Biochemist: The target is the transposase IS116/IS110/IS902 C-terminal domain-containing protein from Bacillota, possibly one domain of it. The binder is a nanobody. Residues are numbered sequentially along each chain shown.

Target: MSKRGSPYLRKALFRAAFVASNTDPVFKAYYQKKRMEGKHHNVAIGAVARKLCYTIYAVLKNNVPYEVQAPLE

Starting nanobody: QVQLVESGGGLVQAGGSLRLSCTASGRTFNIFYMAWFRQAPGKEREFLATVFWIDGDTYYMDSVKGRFTISRDKGKNTVYLQMDSLKPEDTAVYYCTAKLVSNLGGAYWGQGTQVTVSS

Predicted structure:
């Protein structure tokens, strides 16, 4: 379902999730929580990527809400 | 940019409770998460709990799970840490942190609030 989104966005999010899981203490702990639940490495990175996706989307809306609402179509 | 102000620390007897608050001000519209850390004298800073800002999902380290509760009030840009069943080993300076999507390379930190748990 949501994993059927753009391949470019999914690759970028996975790369960002991999970096965050190694460099940010909160995302590292979140990754480790998923691993302790028995999730495979790639599944745990995917869970981090979902958190990043929700938050990046919210930031883009907040940073440029009227600019995004302008007629893009 | 963003300022974080913690409050609610103090002296409490073992078994007691405290509630910490941390309010973010400034450019706060793109909060990724807010989290609590602590640092006891001579020890490394330790992550305790986080709340992801958009969906409210939480995560706790095993050392505090079941005793500490993190929560948020998005309207006040405030995160709370309810600390119950406090032990002397919980004595530390408690720090609030916020991660913004606009600055993924770093986090904002508060000045810290002292929590002292006496036996």
């Amino acid at each position: 379902m949501s994993k059927r989104g753009s391949p470019y966005l999914r690759k970028a999010l996975f790369r960002a999730a991999f970096v965050a899981s190694n460099t940010d203490p909160v995302f590292k702990a979140y990754y480790q929580k998923k691993r302790m639940e028995g999730k495979h490495h790639n599944v745990a990175i995917g869970a981090v990527a979902r958190k990043l996706c929700y938050t990046i989307y919210a930031v883009l809306k907040n940073n440029v809400p009227y600019e995004v609402q302008a007629p893009l179509e | 940019q963003v300022q974080l102000v913690e409050s609610g620390g103090g002296l409490v007897q073992a078994g007691g409770s405290l509630r910490l608050s941390c309010t973010a001000s400034g450019r706060t519209f793109n909060i990724f998460y807010m989290a609590w850390f602590r640092q006891a004298p001579g020890k490394e800073r330790e992550f305790l709990a986080t709340v992801f800002w958009i969906d409210g999902d939480t995560y706790y380290m095993d050392s505090v799970k079941g005793r500490f509760t993190i929560s948020r009030d998005k309207g006040k840009n405030t995160v709370y840490l309810q600390m119950d069943s406090l032990k002397p080993e919980d004595t530390a300076v408690y720090y609030c942190t916020a991660k913004l999507v606009s600055n993924l390379g770093g986090a904002y930190w508060g000045q810290g609030t002292q929590v002292t748990v006496s036996s």

What does the site look like?

Structural biologist: It is mostly helical. Target residues V26, F27, A29, Y30, I56, A58 and V59 offer a largely nonpolar surface, with D24 on a loop and K33 and K51 adding charge. In the starting nanobody, F32 and Y33 of CDR1 cover F27, and Y33 also hydrogen-bonds to D24. In CDR2, F52 reaches F27, Y30 and K51, D55 and D57 form salt bridges with K51, and Y59 packs on A29 and K33. All of this, structures and outcomes alike, is computed by a prediction model; no experiment has confirmed it.

Biochemist: Trial 1 joins I54P in CDR2 with A107N in CDR3. What is the effect?

Structural biologist: The predicted effect is positive, and both swaps are carried forward. I54 packs on the target's A58, whereas P54 packs on T55, A58 and V59, and its backbone hydrogen-bonds to N62. N107 gains packing on P25, as does the binder's W109 in a shifted pose. Compact, nonpolar proline plausibly suits this patch, but the pair can't be separated.

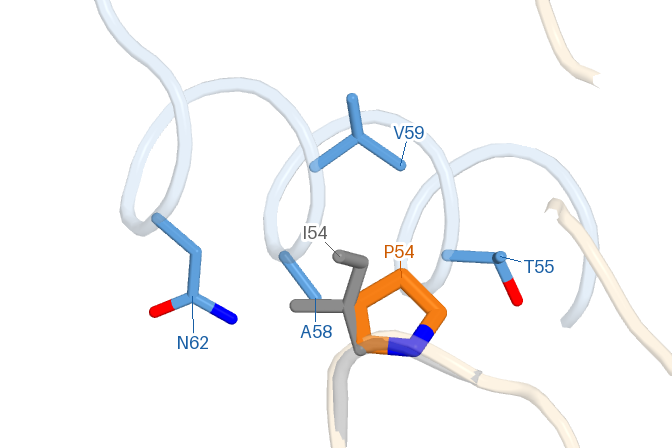
I54P near target residues T55, A58, V59 and N62, with the old side chain gray, the new one orange and the target's residues blue. Only one of the repeated predictions is pictured each time, with dashes for its possible hydrogen bonds; the discussion ignores those that don't recur across predictions.

Biochemist: Trial 2 is F29N in CDR1. Does it help?

Structural biologist: Predicted affinity stays about level, so F29 remains. F29 has no steady target contact. N29 packs on the target's N63 and hydrogen-bonds to it through its backbone, but the binder's W109 loses P25. The gain and the loss may roughly cancel.

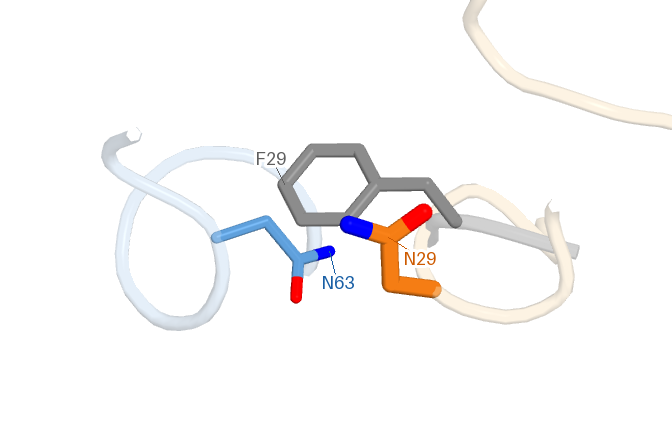
F29N beside target residue N63.

Biochemist: Trial 3 is F52W in CDR2. How does it compare with the running best?

Structural biologist: It is expected to bind about equally well, and it isn't adopted. F52 packs on the target's F27 and K51, while W52 packs on K51 and T55. Both side chains are large and aromatic, which may be why one substitutes for the other.

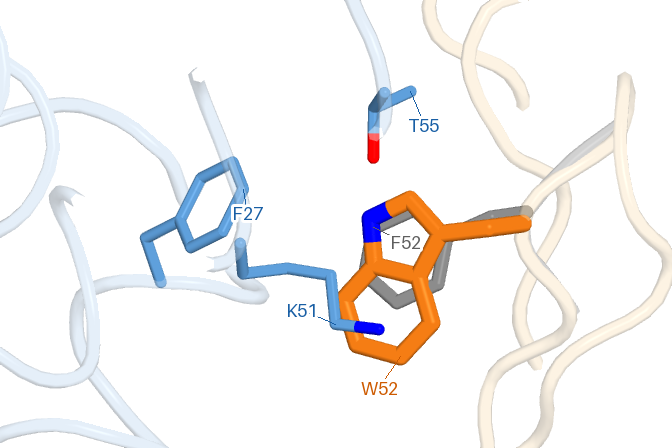
F52W near target residues F27, K51 and T55.

Biochemist: Trial 4 pairs Y33R in CDR1 with P54L in CDR2. What then?

Structural biologist: The pair is expected to be a weaker binder, and neither swap is kept. Y33 hydrogen-bonds to the target's D24 and packs on D24 and V26; P54 holds T55, A58, V59 and N62. Neither R33 nor L54 is placed confidently, so no replacement contacts can be relied on. Arginine's charge could in principle suit D24, but it lacks tyrosine's aromatic ring. How the loss divides is unknown.

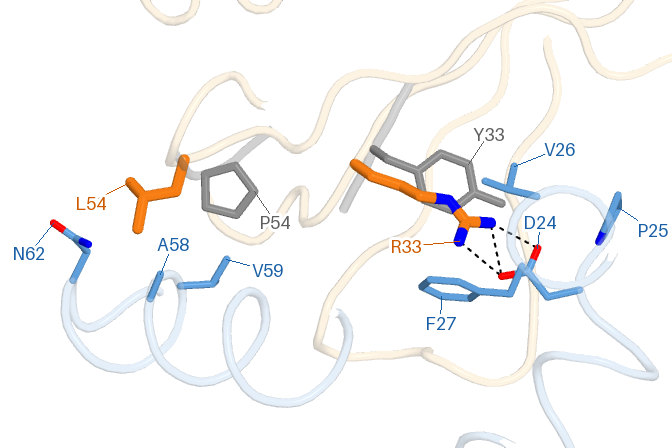
Y33R and P54L, with target residues D24, P25, V26, F27, A58, V59 and N62.

Biochemist: Trial 5 is Y59W, in CDR2. Where does that land?

Structural biologist: Predicted affinity rises by a large margin, and W59 joins the running best. Y59 packs on the target's Y30 and K33 and hydrogen-bonds to K33. W59 packs on V26, F27, A29, Y30 and K51, and its side chain hydrogen-bonds to V26's backbone. The pose shifts, costing the binder's D62 its salt bridge with K33 and moving P54 from A58 and V59 to Y54. Tryptophan's larger aromatic surface probably suits this nonpolar ground.

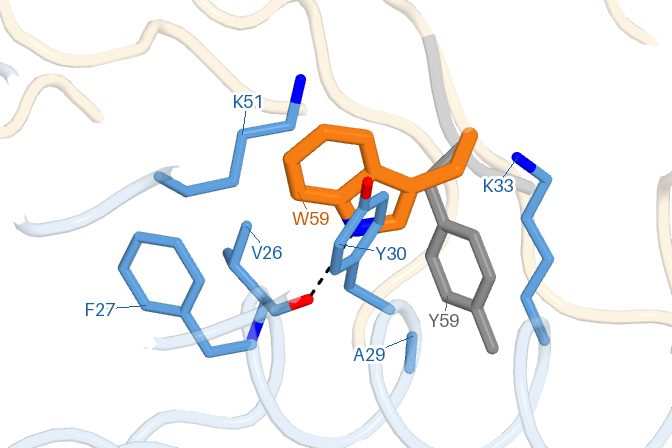
Y59W among target residues V26, F27, A29, Y30, K33 and K51.

Biochemist: Trial 6 changes two CDR2 neighbors, P54G and D55N. What is predicted?

Structural biologist: A much weaker binder, so both swaps are dropped. P54 packs on the target's Y54, but G54 makes only slight contact with A58 and N62. D55 gives up its salt bridge with K51, and N55 packs on A58 instead. W59 also loses its hydrogen bond to V26. New salt bridges, K99 to D24 and D62 to K33, evidently don't compensate. Neutral asparagine can't replace aspartate's charge, though the glycine may matter as well.

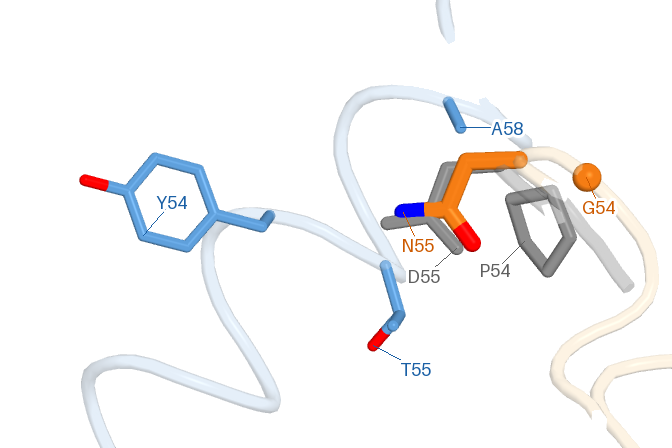
P54G and D55N near target residues Y54, T55 and A58.

Biochemist: Trial 7 combines Y33F in CDR1, W59Y in CDR2 and N103W in CDR3. And the result?

Structural biologist: The predicted effect is strongly negative; the running best stands. F33 still packs on the target's V26 and F27 but, lacking a hydroxyl, loses the hydrogen bond to D24. Y59 packs on only A29 and K33, with a side-chain hydrogen bond to A29's backbone. Position 103 has no steady contact either way. The smaller aromatic at 59 is a likely contributor, given trial 5, but the shares are unresolved.

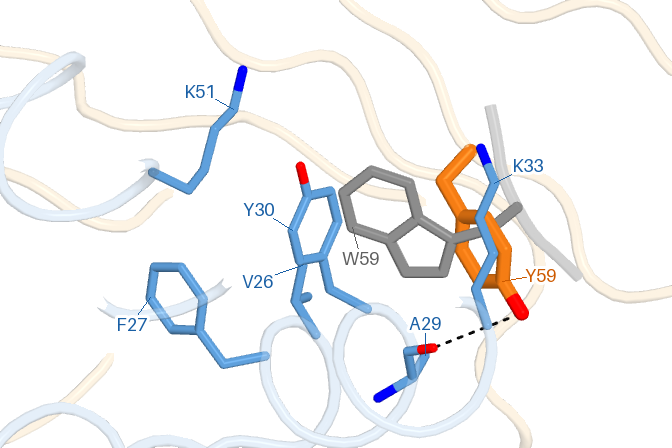
W59Y among target residues V26, F27, A29, Y30, K33 and K51.

Biochemist: Trial 8 is N30S/W59Y, in CDR1 and CDR2. How does it fare?

Structural biologist: Predicted affinity falls sharply, and neither swap is retained. Position 30 only grazes the target with either residue. Y59 keeps Y30 and gains K33, but gives up V26, F27, A29 and K51. Extra packing by F32 on I56 and by P54 on T55 and A58 doesn't rescue the design. The reduced aromatic surface at 59 again seems the likelier cause.

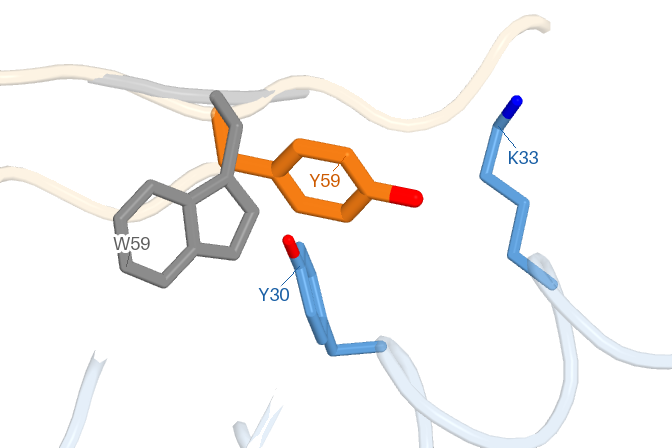
W59Y beside target residues Y30 and K33.

Biochemist: Trial 9 keeps that pair and adds D55S: N30S/D55S/W59Y. Does the picture change?

Structural biologist: It is still expected to be a weaker binder than the running best, though by less than in trial 8. Nothing is carried forward. Y59 again packs on the target's Y30 and K33, and S55, being uncharged, loses the salt bridge with K51. The contacts don't explain why the drop is milder.

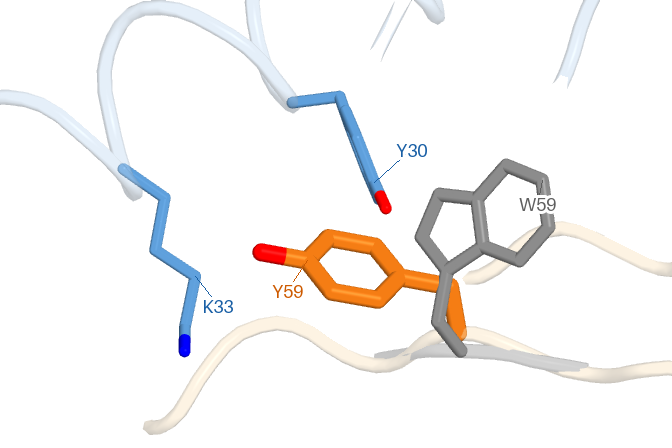
W59Y beside target residues Y30 and K33, from the triple swap.

Biochemist: Trial 10 tests D55G alone, in CDR2. What does it show?

Structural biologist: A large predicted loss, so D55 stays. Its salt bridge with the target's K51 disappears, and G55 only brushes A58. The pose shifts too: F47 loses P25, while F32 gains I56. With one swap, the loss traces to position 55 in this background, probably through the missing negative charge.

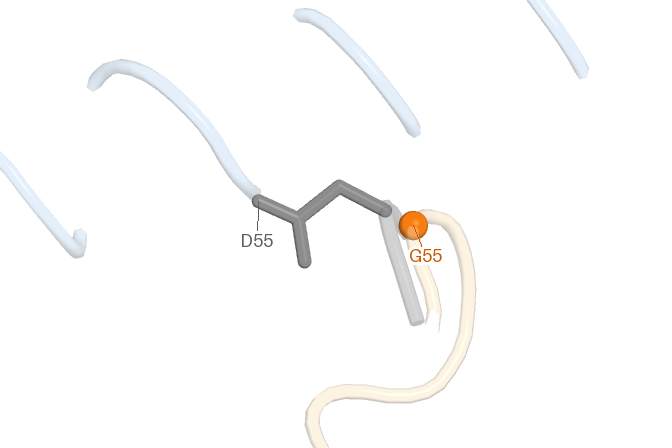
D55G, with no target residue close enough to be drawn.

Biochemist: Trial 11 puts three swaps in CDR2: F52W, D55E and W59Y. What is the verdict?

Structural biologist: This is expected to be a far weaker binder, and all three are rejected. W52 actually widens its packing, to the target's V26, F27, Y30, K51 and T55. E55 packs on A58 but loses the salt bridge with K51, and Y59 is back on Y30 and K33. Glutamate has the same charge as aspartate but is longer, so charge alone may not be enough at 55. The three effects remain entangled.

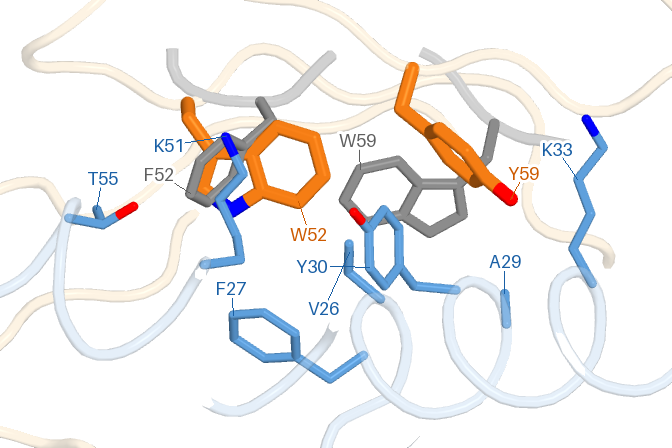
F52W and W59Y among target residues V26, F27, A29, Y30, K33, K51 and T55.

Biochemist: Trial 12 is Y33S, a single CDR1 swap. What happens?

Structural biologist: Predicted affinity drops heavily, and Y33 is retained. Y33 hydrogen-bonds to the target's D24 and packs on V26 and F27; S33 has no steady contact. F29 gains N63 and F32 gains I56, without making up the difference. Serine is probably too small to replace the aromatic ring.

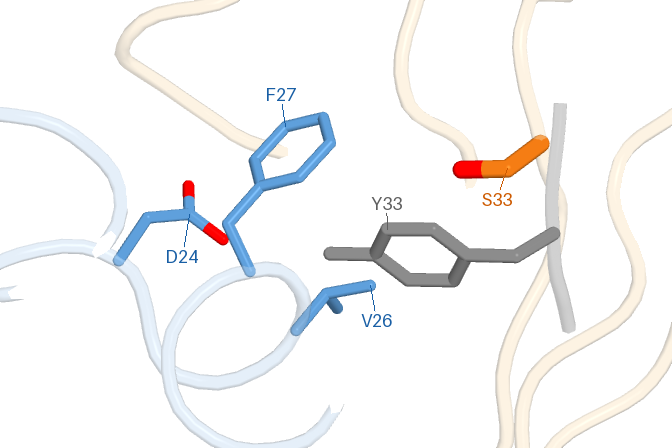
Y33S near target residues D24, V26 and F27.

Biochemist: Trial 13 returns to CDR2 with F52Q/W53F/D55G. Where does it come out?

Structural biologist: The predicted effect is positive, and all three swaps enter the running best. F52 gives up the target's F27, K51 and Y54, while Q52 packs on T55 and hydrogen-bonds to it, a reasonable match of polar groups. Position 53 has no steady contact before or after. G55 loses the salt bridge with K51, yet F32 gains I56 and V59, and P54 gains T55. D55G alone is harmful in trial 10, so its effect seems to depend on its partners; which one matters is unresolved.

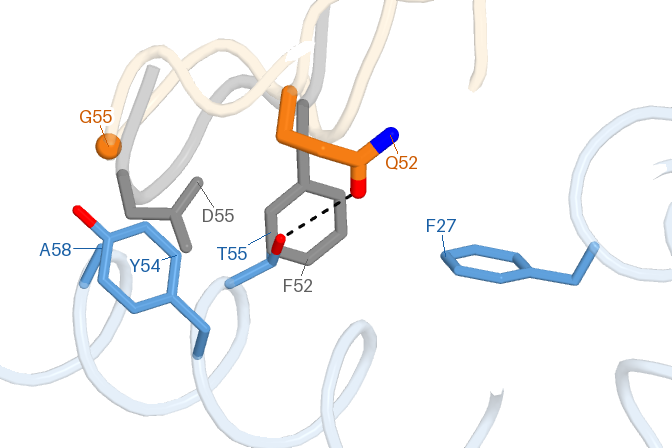
F52Q and D55G near target residues F27, Y54, T55 and A58.

Biochemist: Trial 14 is P54T/D57V in CDR2 with N107L in CDR3. What is expected?

Structural biologist: A far weaker binder; none of the three is kept. P54 packs on the target's T55, A58 and V59 and hydrogen-bonds to N62 through its backbone, but T54 packs only on N62. D57 has a salt bridge with K51, which uncharged valine can't form. L107 packs on P25 just as N107 does, so the trouble more likely lies at 54, 57 or both.

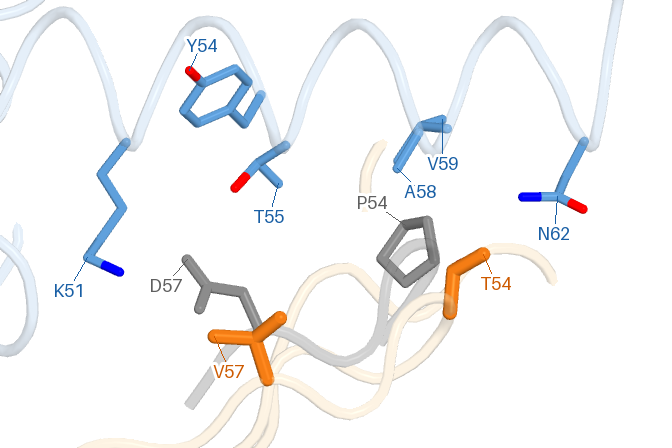
P54T and D57V near target residues K51, Y54, T55, A58, V59 and N62.

Biochemist: Trial 15 pairs F32S in CDR1 with W59I in CDR2. How does that go?

Structural biologist: The predicted effect is strongly negative, and both are discarded. F32 packs on the target's F27, L52, T55, I56 and V59; S32 barely reaches T55. I59 keeps Y30 and K51 but loses V26 and F27. Q52 and P54 lose contacts as well. Both new side chains are smaller and not aromatic, a plausible shared weakness.

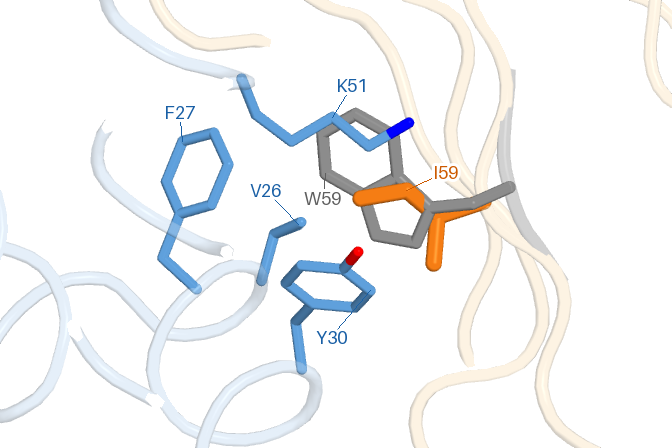
W59I near target residues V26, F27, Y30 and K51.

Biochemist: Trial 16 is Y33S again, now on the updated running best. Is the answer the same?

Structural biologist: Yes, predicted affinity again falls a long way, and Y33 stays. Its hydrogen bond to the target's D24 and its packing on D24, V26 and F27 have no dependable replacement, because S33 isn't confidently placed. Losing the ring is again the likely problem.

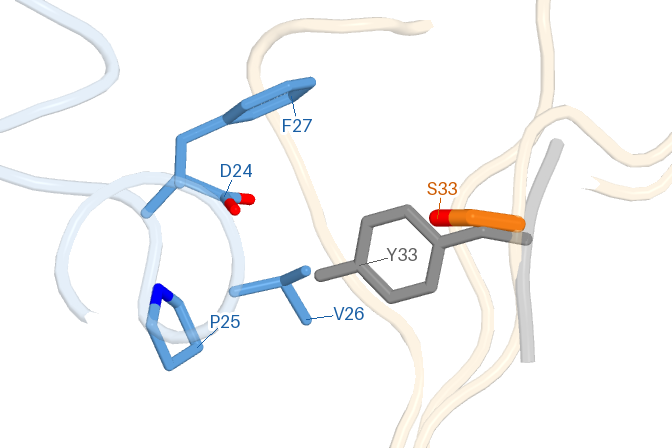
Y33S near target residues D24, P25, V26 and F27.

Biochemist: Trial 17 is F32I in CDR1 with Q52W in CDR2. What do the predictions say?

Structural biologist: They point to a much weaker binder, so neither swap is adopted. I32 only skims the target's T55 and V59. W52 packs on V26, F27 and K51 but loses the hydrogen bond to T55. W59 gains A29 and K33, while P54 loses T55 and V59. Isoleucine is nonpolar but smaller than phenylalanine and not aromatic, which may leave the patch poorly covered; W52 could also contribute.

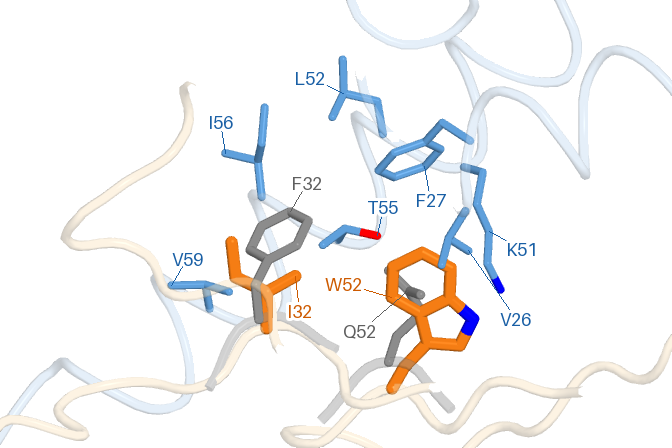
F32I and Q52W among target residues V26, F27, K51, L52, T55, I56 and V59.

Biochemist: Which design is best overall?

Structural biologist: The one from trial 13, carrying I54P, A107N, Y59W, F52Q, W53F and D55G. It is predicted to bind far more strongly than the start.

Final nanobody: QVQLVESGGGLVQAGGSLRLSCTASGRTFNIFYMAWFRQAPGKEREFLATVQFPGGDTWYMDSVKGRFTISRDKGKNTVYLQMDSLKPEDTAVYYCTAKLVSNLGGNYWGQGTQVTVSS

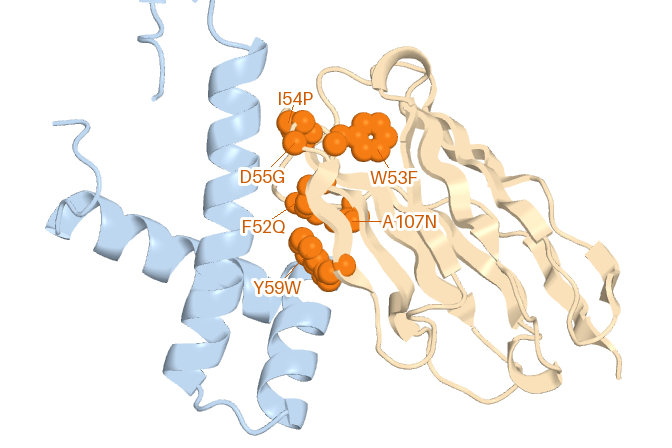
The whole final complex, target pale blue and binder pale orange, with the side chains that differ from the start as orange spheres.

Biochemist: So what does this target want from a binder?

Structural biologist: The predictions favor aromatic side chains over its nonpolar helical surface. Tryptophan at 59 has the clearest support, since Y59W alone brings a large gain. Tyrosine at 33 combines packing with a hydrogen bond to the target's D24, and serine there fails twice on its own. Phenylalanine at 32 covers the most target residues, though its replacements are tested only alongside other swaps.

Proline at 54 looks favorable near T55, A58 and V59, but every trial there includes another change. K51 calls for a negative charge: D57 supplies it in the final design, while D55 proves dispensable only together with F52Q and W53F. Position 52 is more forgiving, with glutamine a good partner for T55 in that combination.

What to avoid, then, is shrinking the aromatics at 32, 33 or 59, or removing the acid facing K51 without changes that compensate.